# Designing a minibinder for a Clostridium DUF4180 protein

The target is a DUF4180 domain-containing protein from Clostridium, and the sequence shown may be just one domain of it.

Target sequence: MNFTYQIIPCNTGSYLDIIAAKNRIETEQHAIDLMCLCTENNTNNLCVHSQALSDQFFLLSSGSAGGILQKFVNYHIRTAIVLETGMELPVRFQEMMLEANKGNEFHFFFSKNEAEQWLMCVQGRLSHG

Starting binder, 87 residues: SKKEAKKYIKEIEKDLKEIQKELEKSDSPNVEIYKYYADLFKDMTKHYKNNPKKIEKLYKYFQEFKKARKNNEAEKLPEIKKKLFSN

Modelled complex:
């Protein structure tokens, strides 16, 4: 198995949490493998930590992020990307992050707690009791 | 078997190529749903190519997908996906 992952339950569902990868996530085939893993675990919610991503993912001209994220969008996989605090990103990637975060298909966060809240917002929340 | 799985993969890939060509020309209101499931079968066949049991299951439900598309019964497709990923 390429991915180090866990399934995190929530009130009405779960999300797949990708902590690391032996071969860092870079290609559309990696996105296909993650989509299948989500479906095998009965979830459409995905969280990917930046250490699992290839450096090519953060270089927009490589096409890595574009290809991967389009596959997740096509399969209705809601995807949160958790970046390390203080991580330096190319300006063009920062611009894409701002546009993505205006939508509802995939978002970038510097906090796992914010990512988890975003992933759960459409499935309802834990009851008040 | 391993030999049967290779045969099934070739048949799925051949039929998907033709179906995807037909979908590019289609004005059907369900065209986007059929494109979604065609891509799903294509990508799953690549993912499971070395798993003869999964390929045999994919082949079975691919026949159901083709029948549902031919008869324009798009409402049957979510159940096909559900069965495909069940044990």
């Amino acid at each position: 198995m390429n991915f180090t992952y866990q399934i995190i339950p929530c009130n009405t569902g779960s999300y797949l949490d990708i902590i690391a990868a032996k071969n860092r996530i870079e290609t559309e085939q990696h996105a296909i493998d993650l989509m299948c893993l989500c479906t095998e675990n009965n979830t459409n919610n995905l969280c990917v930590h930046s250490q699992a991503l290839s450096d090519q993912f953060f270089l927009l001209s490589s096409g890595s992020a574009g290809g991967i994220l389009q596959k997740f969008v096509n399969y209705h996989i809601r995807t949160a990307i958790v970046l390390e605090t203080g991580m330096e990103l190319p300006v063009r990637f920062q611009e894409m992050m701002l546009e993505a975060n205006k939508g509802n298909e995939f978002h970038f966060f510097f906090s796992k707690n914010e990512a988890e809240q975003w992933l759960m917002c459409v499935q309802g929340r834990l009851s008040h009791g | 078997s391993k030999k049967e799985a290779k045969k099934y993969i070739k048949e799925i890939e051949k039929d998907l190529k033709e179906i995807q060509k037909e979908l590019e020309k289609s004005d059907s209101p369900n065209v986007e749903i059929y494109k979604y499931y065609a891509d799903l079968f294509k990508d799953m066949t690549k993912h499971y190519k070395n798993n003869p049991k999964k390929i045999e299951k994919l082949y079975k439900y691919f026949q159901e997908f083709k029948k549902a598309r031919k008869n324009n019964e798009a409402e049957k497709l979510p159940e096909i996906k559900k069965k495909l990923f069940s044990n």

The site is mostly helical, comprising target residues Q29, I32, D33, M35, C36, T39, E40, K71, N74 and Y75, with N44 and H76 in loops. The binder faces it with helices 2 and 4. Every structure and outcome here is a computed prediction, not a laboratory measurement.

Each trial makes changes to the best binder so far, called the reference. The first reference is the starting binder.

## Trial 1

Imagine a binder that differs from the reference only by Y8E and L40F. How would its predicted affinity compare?

Result: Lower predicted affinity. In helix 2, binder L40 packs against target M35 and Y75 and forms a backbone hydrogen bond with Y75. Phenylalanine keeps the Y75 contacts but loses M35, while binder M44 newly meets target C36. A rigid ring may fit less well than leucine, though Y8E, off the interface in helix 1, could also contribute.

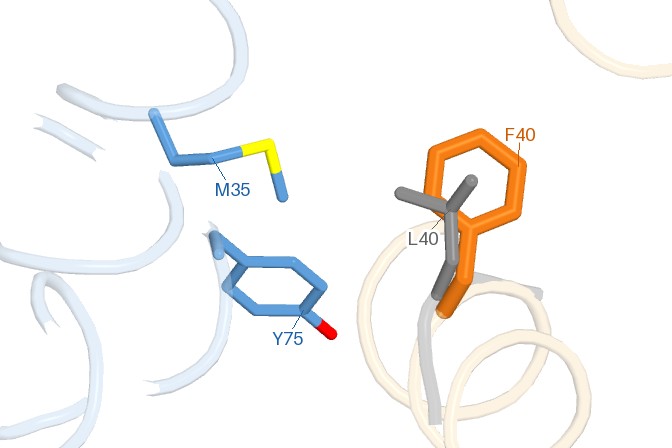
Binder L40F beside target M35 and Y75, with the old side chain gray, the new one orange and target residues blue. In every panel, a dashed line is a polar contact in that particular model; the description keeps to bonds found in a majority of the models.

## Trial 2

Do L40M and Y48F together raise, lower or preserve predicted binding?

Result: They lower it sharply, and the model finds no convincing placement for the binder. Methionine replaces the branched leucine against target M35 and Y75 with a more flexible chain. Phenylalanine lacks the hydroxyl that lets binder Y48, also in helix 2, hydrogen-bond to target E40. Either change could be responsible.

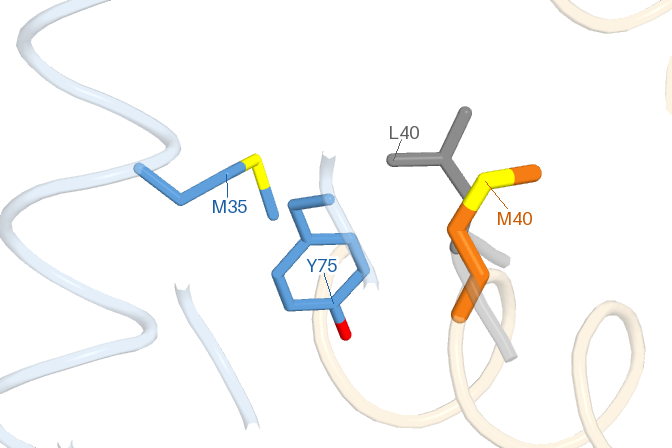
Binder L40M beside target M35 and Y75.

## Trial 3

Sort H47S with I80V into one of three bins: predicted stronger binder, weaker binder or no change.

Result: No appreciable change is predicted. Binder H47, in helix 2, hydrogen-bonds to target D33 and packs against D33 and C36. Serine gives up the packing but keeps the hydrogen bond, and binder K54 gains a salt bridge to target E40. Position 80, in helix 4, has no lasting target contact either way. The histidine ring appears dispensable here, although the new salt bridge may offset its loss.

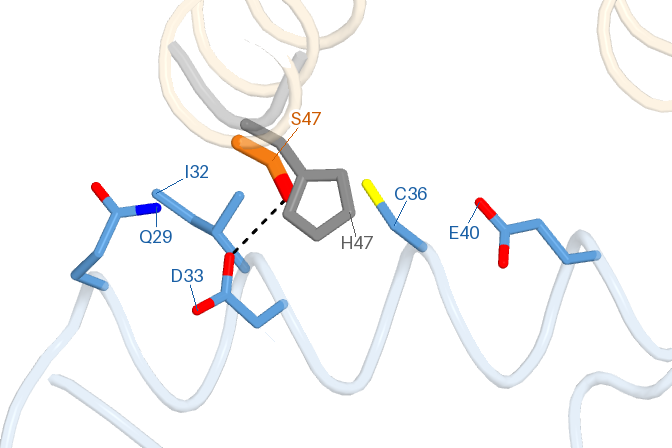
Binder H47S with target Q29, I32, D33, C36 and E40.

## Trial 4

Suppose the reference acquires L40W and H47N. How would its affinity compare in the model?

Result: Much lower predicted affinity, with no reliable bound arrangement. Tryptophan may be too bulky for leucine's place against target M35 and Y75. Asparagine could in principle hydrogen-bond to target D33 as histidine does, which makes position 40 the likelier cause, but the two are not separated.

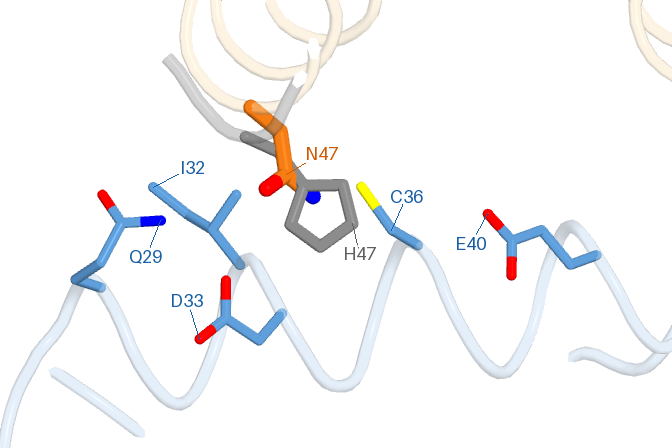
Binder H47N with target Q29, I32, D33, C36 and E40.

## Trial 5

Is the combination of A68Y and K81I expected to raise, lower or preserve binding?

Result: It raises predicted binding, and both changes enter the new reference. Binder position 68, in helix 3, makes no sustained target contact as alanine or tyrosine. Position 81, in helix 4, only grazes target T39 as lysine or isoleucine. These contacts do not explain the gain, which might come from better packing within the binder.

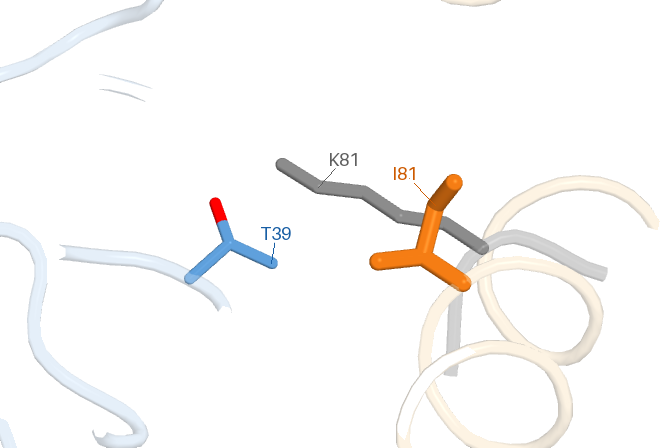
Binder K81I beside target T39.

## Trial 6

Where does D15E with D27T belong: predicted stronger, weaker or unchanged?

Result: A far weaker binder is predicted. Neither position 15, in helix 1, nor position 27, in a loop, holds a target contact before or after. Yet binder L40 loses its backbone hydrogen bond with target Y75. A subtle shift in the fold is possible, but the contacts do not show how it would arise.

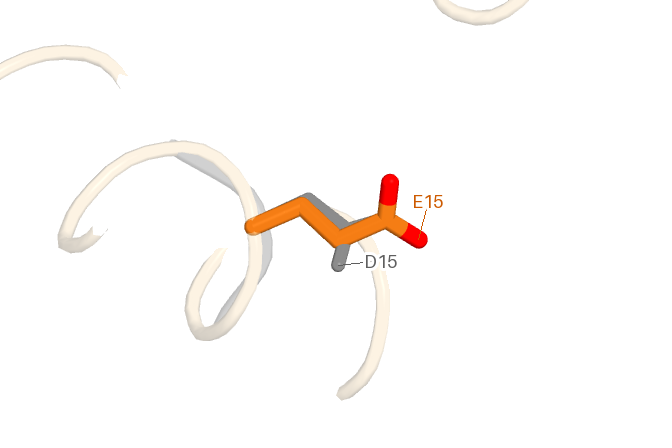
Binder D15E, with no target residue near enough to draw.

## Trial 7

Picture the reference with Y61F and K67E. How would its predicted affinity compare?

Result: Lower predicted affinity. One change removes a hydroxyl and the other reverses a charge, both in binder helix 3. Neither position engages the target in either design, so the contacts leave the decline unexplained.

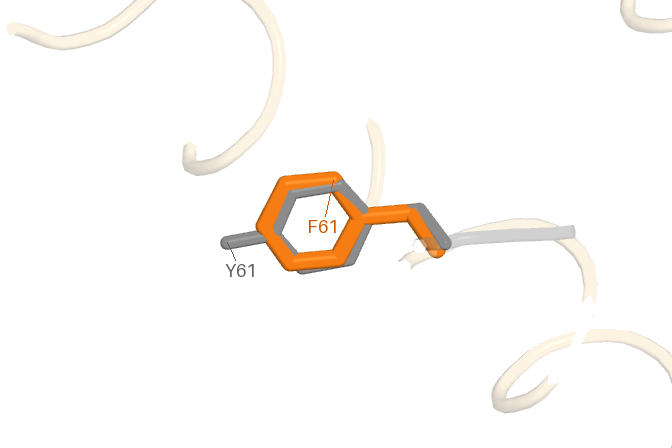
Binder Y61F, with no target residue close enough to show.

## Trial 8

Do L40F and K83R raise, lower or preserve modelled binding?

Result: They lower it greatly. Binder F40 still packs on target Y75, but loses both leucine's contact with M35 and the backbone hydrogen bond with Y75. Binder M44 now packs against target M35 and C36, evidently without making up the difference. K83R, in helix 4, keeps its charge and stays off the interface. L40F has now lost ground with different partners, which suggests a poor fit for the ring.

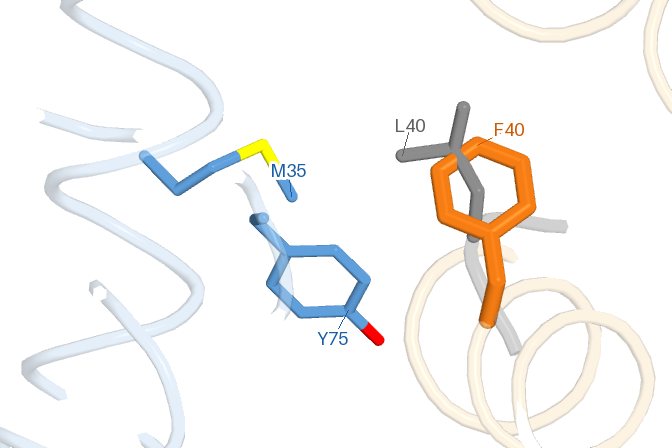
Binder L40F beside target M35 and Y75.

## Trial 9

Classify Y36T with H47Y as a predicted stronger binder, weaker binder or no change.

Result: A much weaker binder in the prediction, with no dependable pose. Binder Y36, in helix 2, lays its ring against target Y75 and H76, a surface that small threonine probably cannot cover. Tyrosine at 47 may also crowd target D33 and C36, where histidine fits. Their separate effects are unknown.

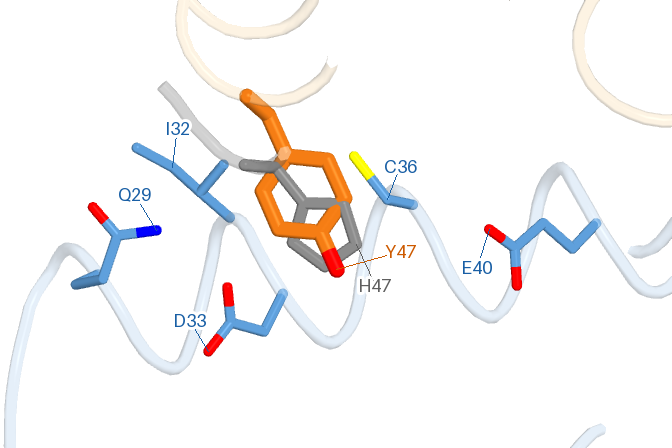
Binder H47Y with target Q29, I32, D33, C36 and E40.

## Trial 10

Imagine that only Y36H and F85M distinguish a binder from the reference. How would its expected affinity compare?

Result: Far lower predicted affinity, and the model cannot place the binder with confidence. Histidine offers target Y75 and H76 a smaller, more polar ring than tyrosine. In helix 4, methionine replaces the flat ring that binder F85 packs against target T39 and E40. Both ends of the interface are altered at once, so neither can be singled out.

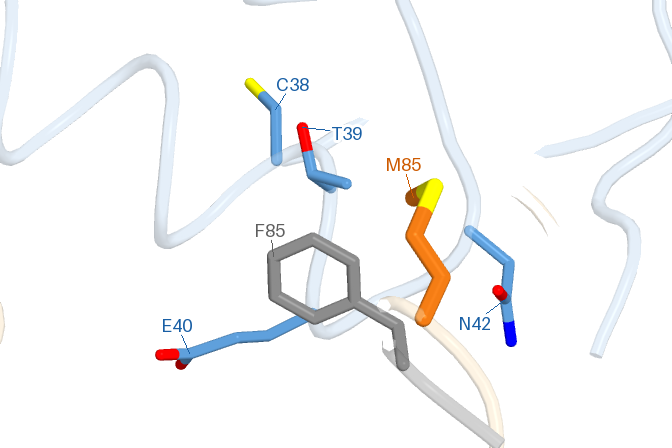
Binder F85M, with the variant laid onto the earlier design's pose, near target C38, T39, E40 and N42.

## Trial 11

Indicate whether M44S with I81K raises, lowers or preserves predicted binding.

Result: The pair raises it and becomes the reference, which retains Y68 and returns position 81 to lysine. In helix 2, binder S44 only brushes target C36, as methionine did. K81 packs against target T39, which isoleucine merely grazed. Binder F85 gains packing on target C36, while binder Y48 loses its own. A smaller residue at 44 may let helix 4 settle closer, with lysine's long aliphatic stem resting on T39.

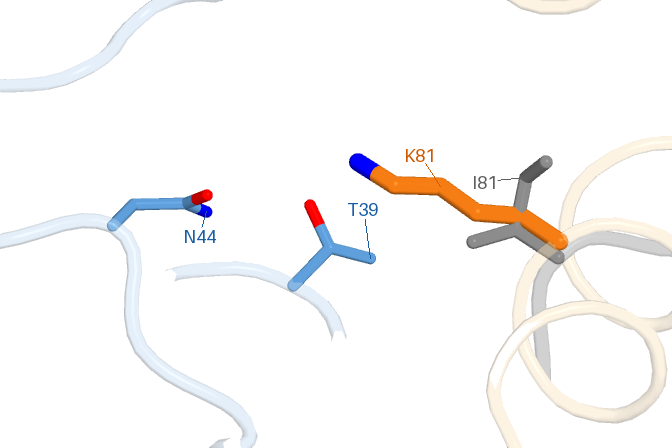
Binder I81K beside target T39 and N44.

## Trial 12

Which bin fits D27T with K67E: predicted stronger, weaker or unchanged?

Result: Essentially unchanged in the prediction, so the reference stays. Neither the loop position nor the helix 3 position has a lasting target contact, before or after. Each change appeared in an earlier losing pair, but with different partners and a different reference, so those losses cannot simply be assigned to D15E and Y61F.

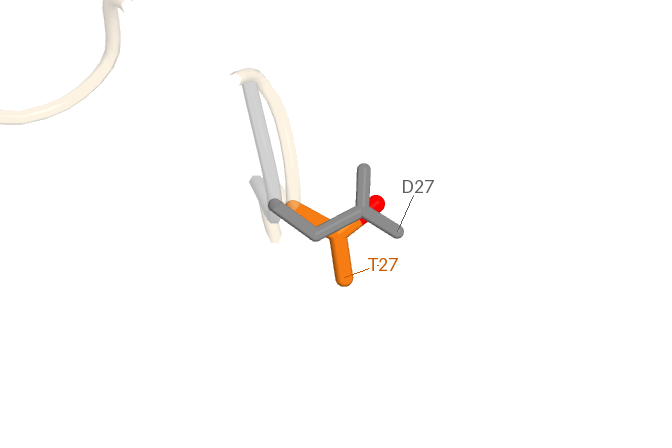
Binder D27T, with no target residue within drawing range.

## Trial 13

Consider a version of the reference carrying L40E and H47Y. How would its predicted affinity compare?

Result: Much lower predicted affinity, with no trustworthy pose. Glutamate puts a charge where leucine packs against target M35 and Y75, and burying it there is probably costly. Tyrosine again adds bulk where histidine meets target D33 and C36, and may share the blame.

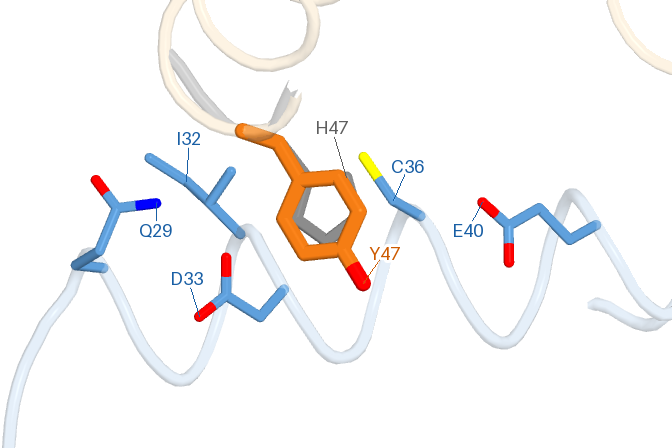
Binder H47Y, with the variant overlaid on the earlier design's pose, near target Q29, I32, D33, C36 and E40.

## Trial 14

Are K6E and N50K expected to raise, lower or preserve binding?

Result: They roughly preserve predicted binding and are not carried forward. Binder position 6, in helix 1, and position 50, in a loop, remain off the interface despite their altered charges. Binder Y36 picks up packing against target H128, with no evident benefit.

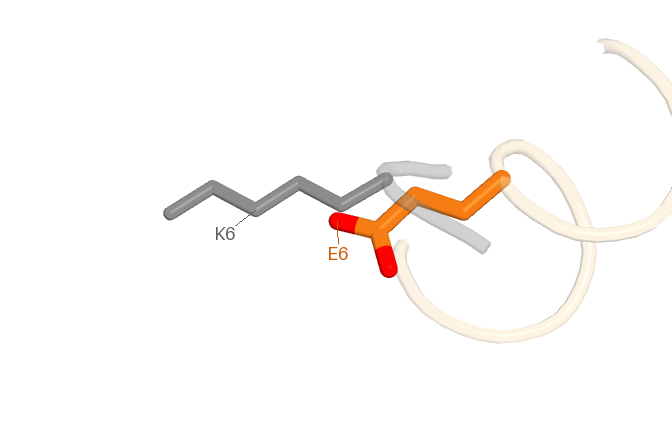
Binder K6E, with no target residue near enough to draw.

## Trial 15

Sort D15E with K53E: predicted stronger binder, weaker binder or no change?

Result: No real change is predicted, and the reference stands. The longer acid in helix 1 and the reversed charge in helix 3 form no persistent target contacts, just like the residues they replace. Both changes from trial 6 have now been tolerated in other pairs, so that loss may depend on their combination or on the earlier reference.

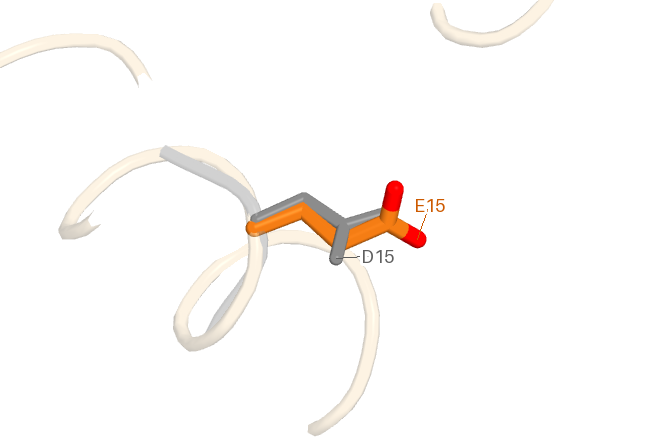
Binder D15E, with no target residue close enough to show.

## Trial 16

Suppose S44E and F85A are introduced. How would modelled affinity compare with the reference?

Result: Far lower predicted affinity, and no credible bound pose emerges. Alanine removes the ring that binder F85 packs against target C36, T39 and E40. Glutamate replaces the small serine beside target C36, bringing negative charge toward a helix that already carries acidic D33 and E40. Lost packing and charge repulsion are both plausible causes.

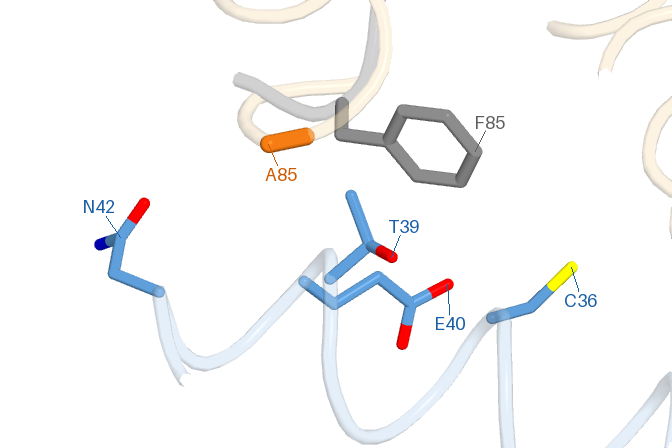
Binder F85A, with the variant set onto the earlier design's pose, near target C36, T39, E40 and N42.

## Trial 17

Do S28N and Y34F raise, lower or preserve predicted binding?

Result: They leave it about the same and are not kept. Neither binder position holds a target contact before or after. Position 28 lies in a loop, and although 34 belongs to helix 2, it is not part of that helix's binding face, which may be why its hydroxyl can be spared.

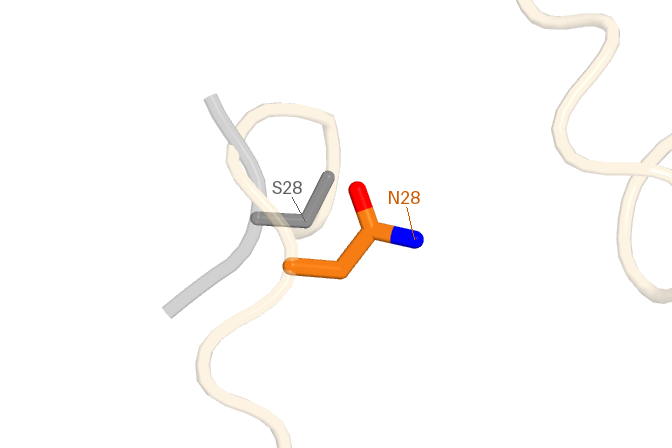
Binder S28N, with no target residue within drawing range.

## Trial 18

Assign K46R with Y48F to a bin: predicted stronger, weaker or unchanged.

Result: A weaker binder is predicted. Binder Y48 hydrogen-bonds to target E40, whereas phenylalanine only skims it. In the same helix, K46 lightly touches target Q29, and arginine adds just a glancing contact with target E28. The missing hydroxyl is the likelier cause, consistent with trial 2, though Y48F is never tried alone.

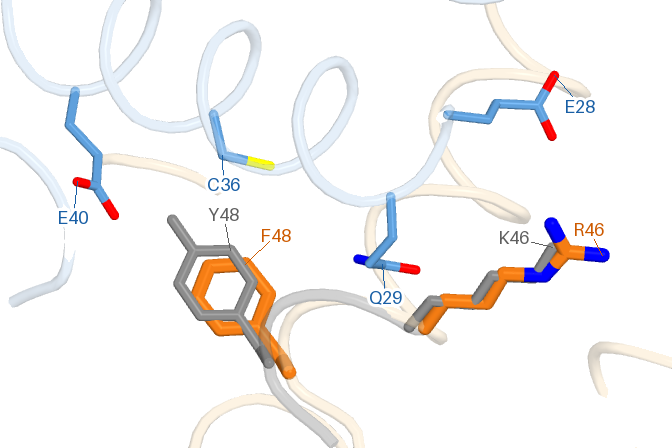
Binder Y48F and K46R with target E28, Q29, C36 and E40.

## Trial 19

Imagine the reference altered only by Y36L and D43S. How would its predicted affinity compare?

Result: Much lower predicted affinity, and the binder adopts a different pose. Binder D43, in helix 2, forms a salt bridge with target K71, hydrogen-bonds to Y75 and packs on I32. Short, uncharged serine loses those interactions and only brushes target E28, Q29 and I32. Binder position 36 moves from target Y75 and H76 to M35, C36 and Y75. The original aspartate and tyrosine probably help fix the binder's orientation.

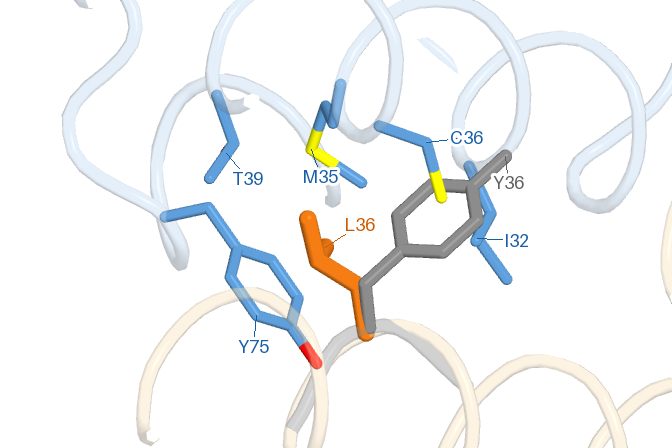
Binder Y36L, with the old binder laid onto the new pose, near target I32, M35, C36, T39 and Y75.

## The best design

The best design is the reference from trial 11, which differs from the start by M44S and A68Y. It is predicted to bind far better than the starting binder, with a confidently modelled interface.

Final sequence: SKKEAKKYIKEIEKDLKEIQKELEKSDSPNVEIYKYYADLFKDSTKHYKNNPKKIEKLYKYFQEFKKYRKNNEAEKLPEIKKKLFSN

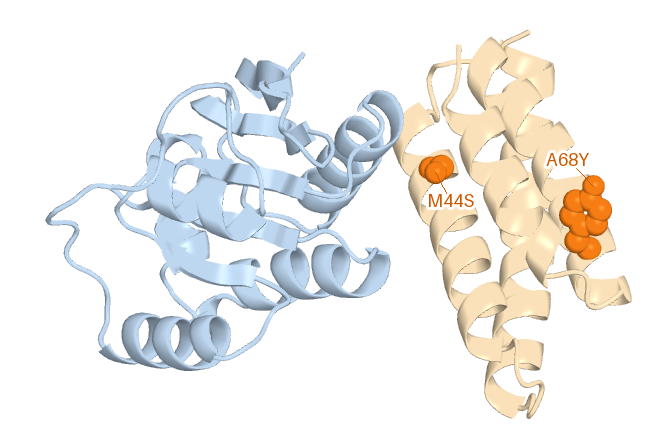
The whole final complex, with the target pale blue, the binder pale orange and side chains that differ from the start as orange spheres.

## What this target wants

The predictions favor a binder whose helix 2 surrounds target Y75. That means tyrosine at 36 against target Y75 and H76, leucine at 40 against target M35 and Y75, and aspartate at 43 pairing with target K71 and Y75. Binder D39 and L40 add backbone hydrogen bonds with Y75.

Further along, they favor a small, neutral residue at binder position 44, a hydrogen-bonding partner for target D33 at 47 (histidine or serine), and tyrosine's hydroxyl at 48 for target E40. Helix 4 completes the interface, with binder K81 on target T39 and the F85 ring on target C36, T39 and E40. Binder Y68 is retained without any clear interface role.

Because every trial pairs its changes, individual preferences remain inferences. Still, the predictions argue against replacing leucine at 40, even with another hydrophobic residue, and against shrinking the aromatics at 36 and 85, removing the charge at 43 or the hydroxyl at 48, or placing glutamate at 44 or tyrosine at 47. Positions away from the interface are often more forgiving, but they too can shift predicted binding in either direction.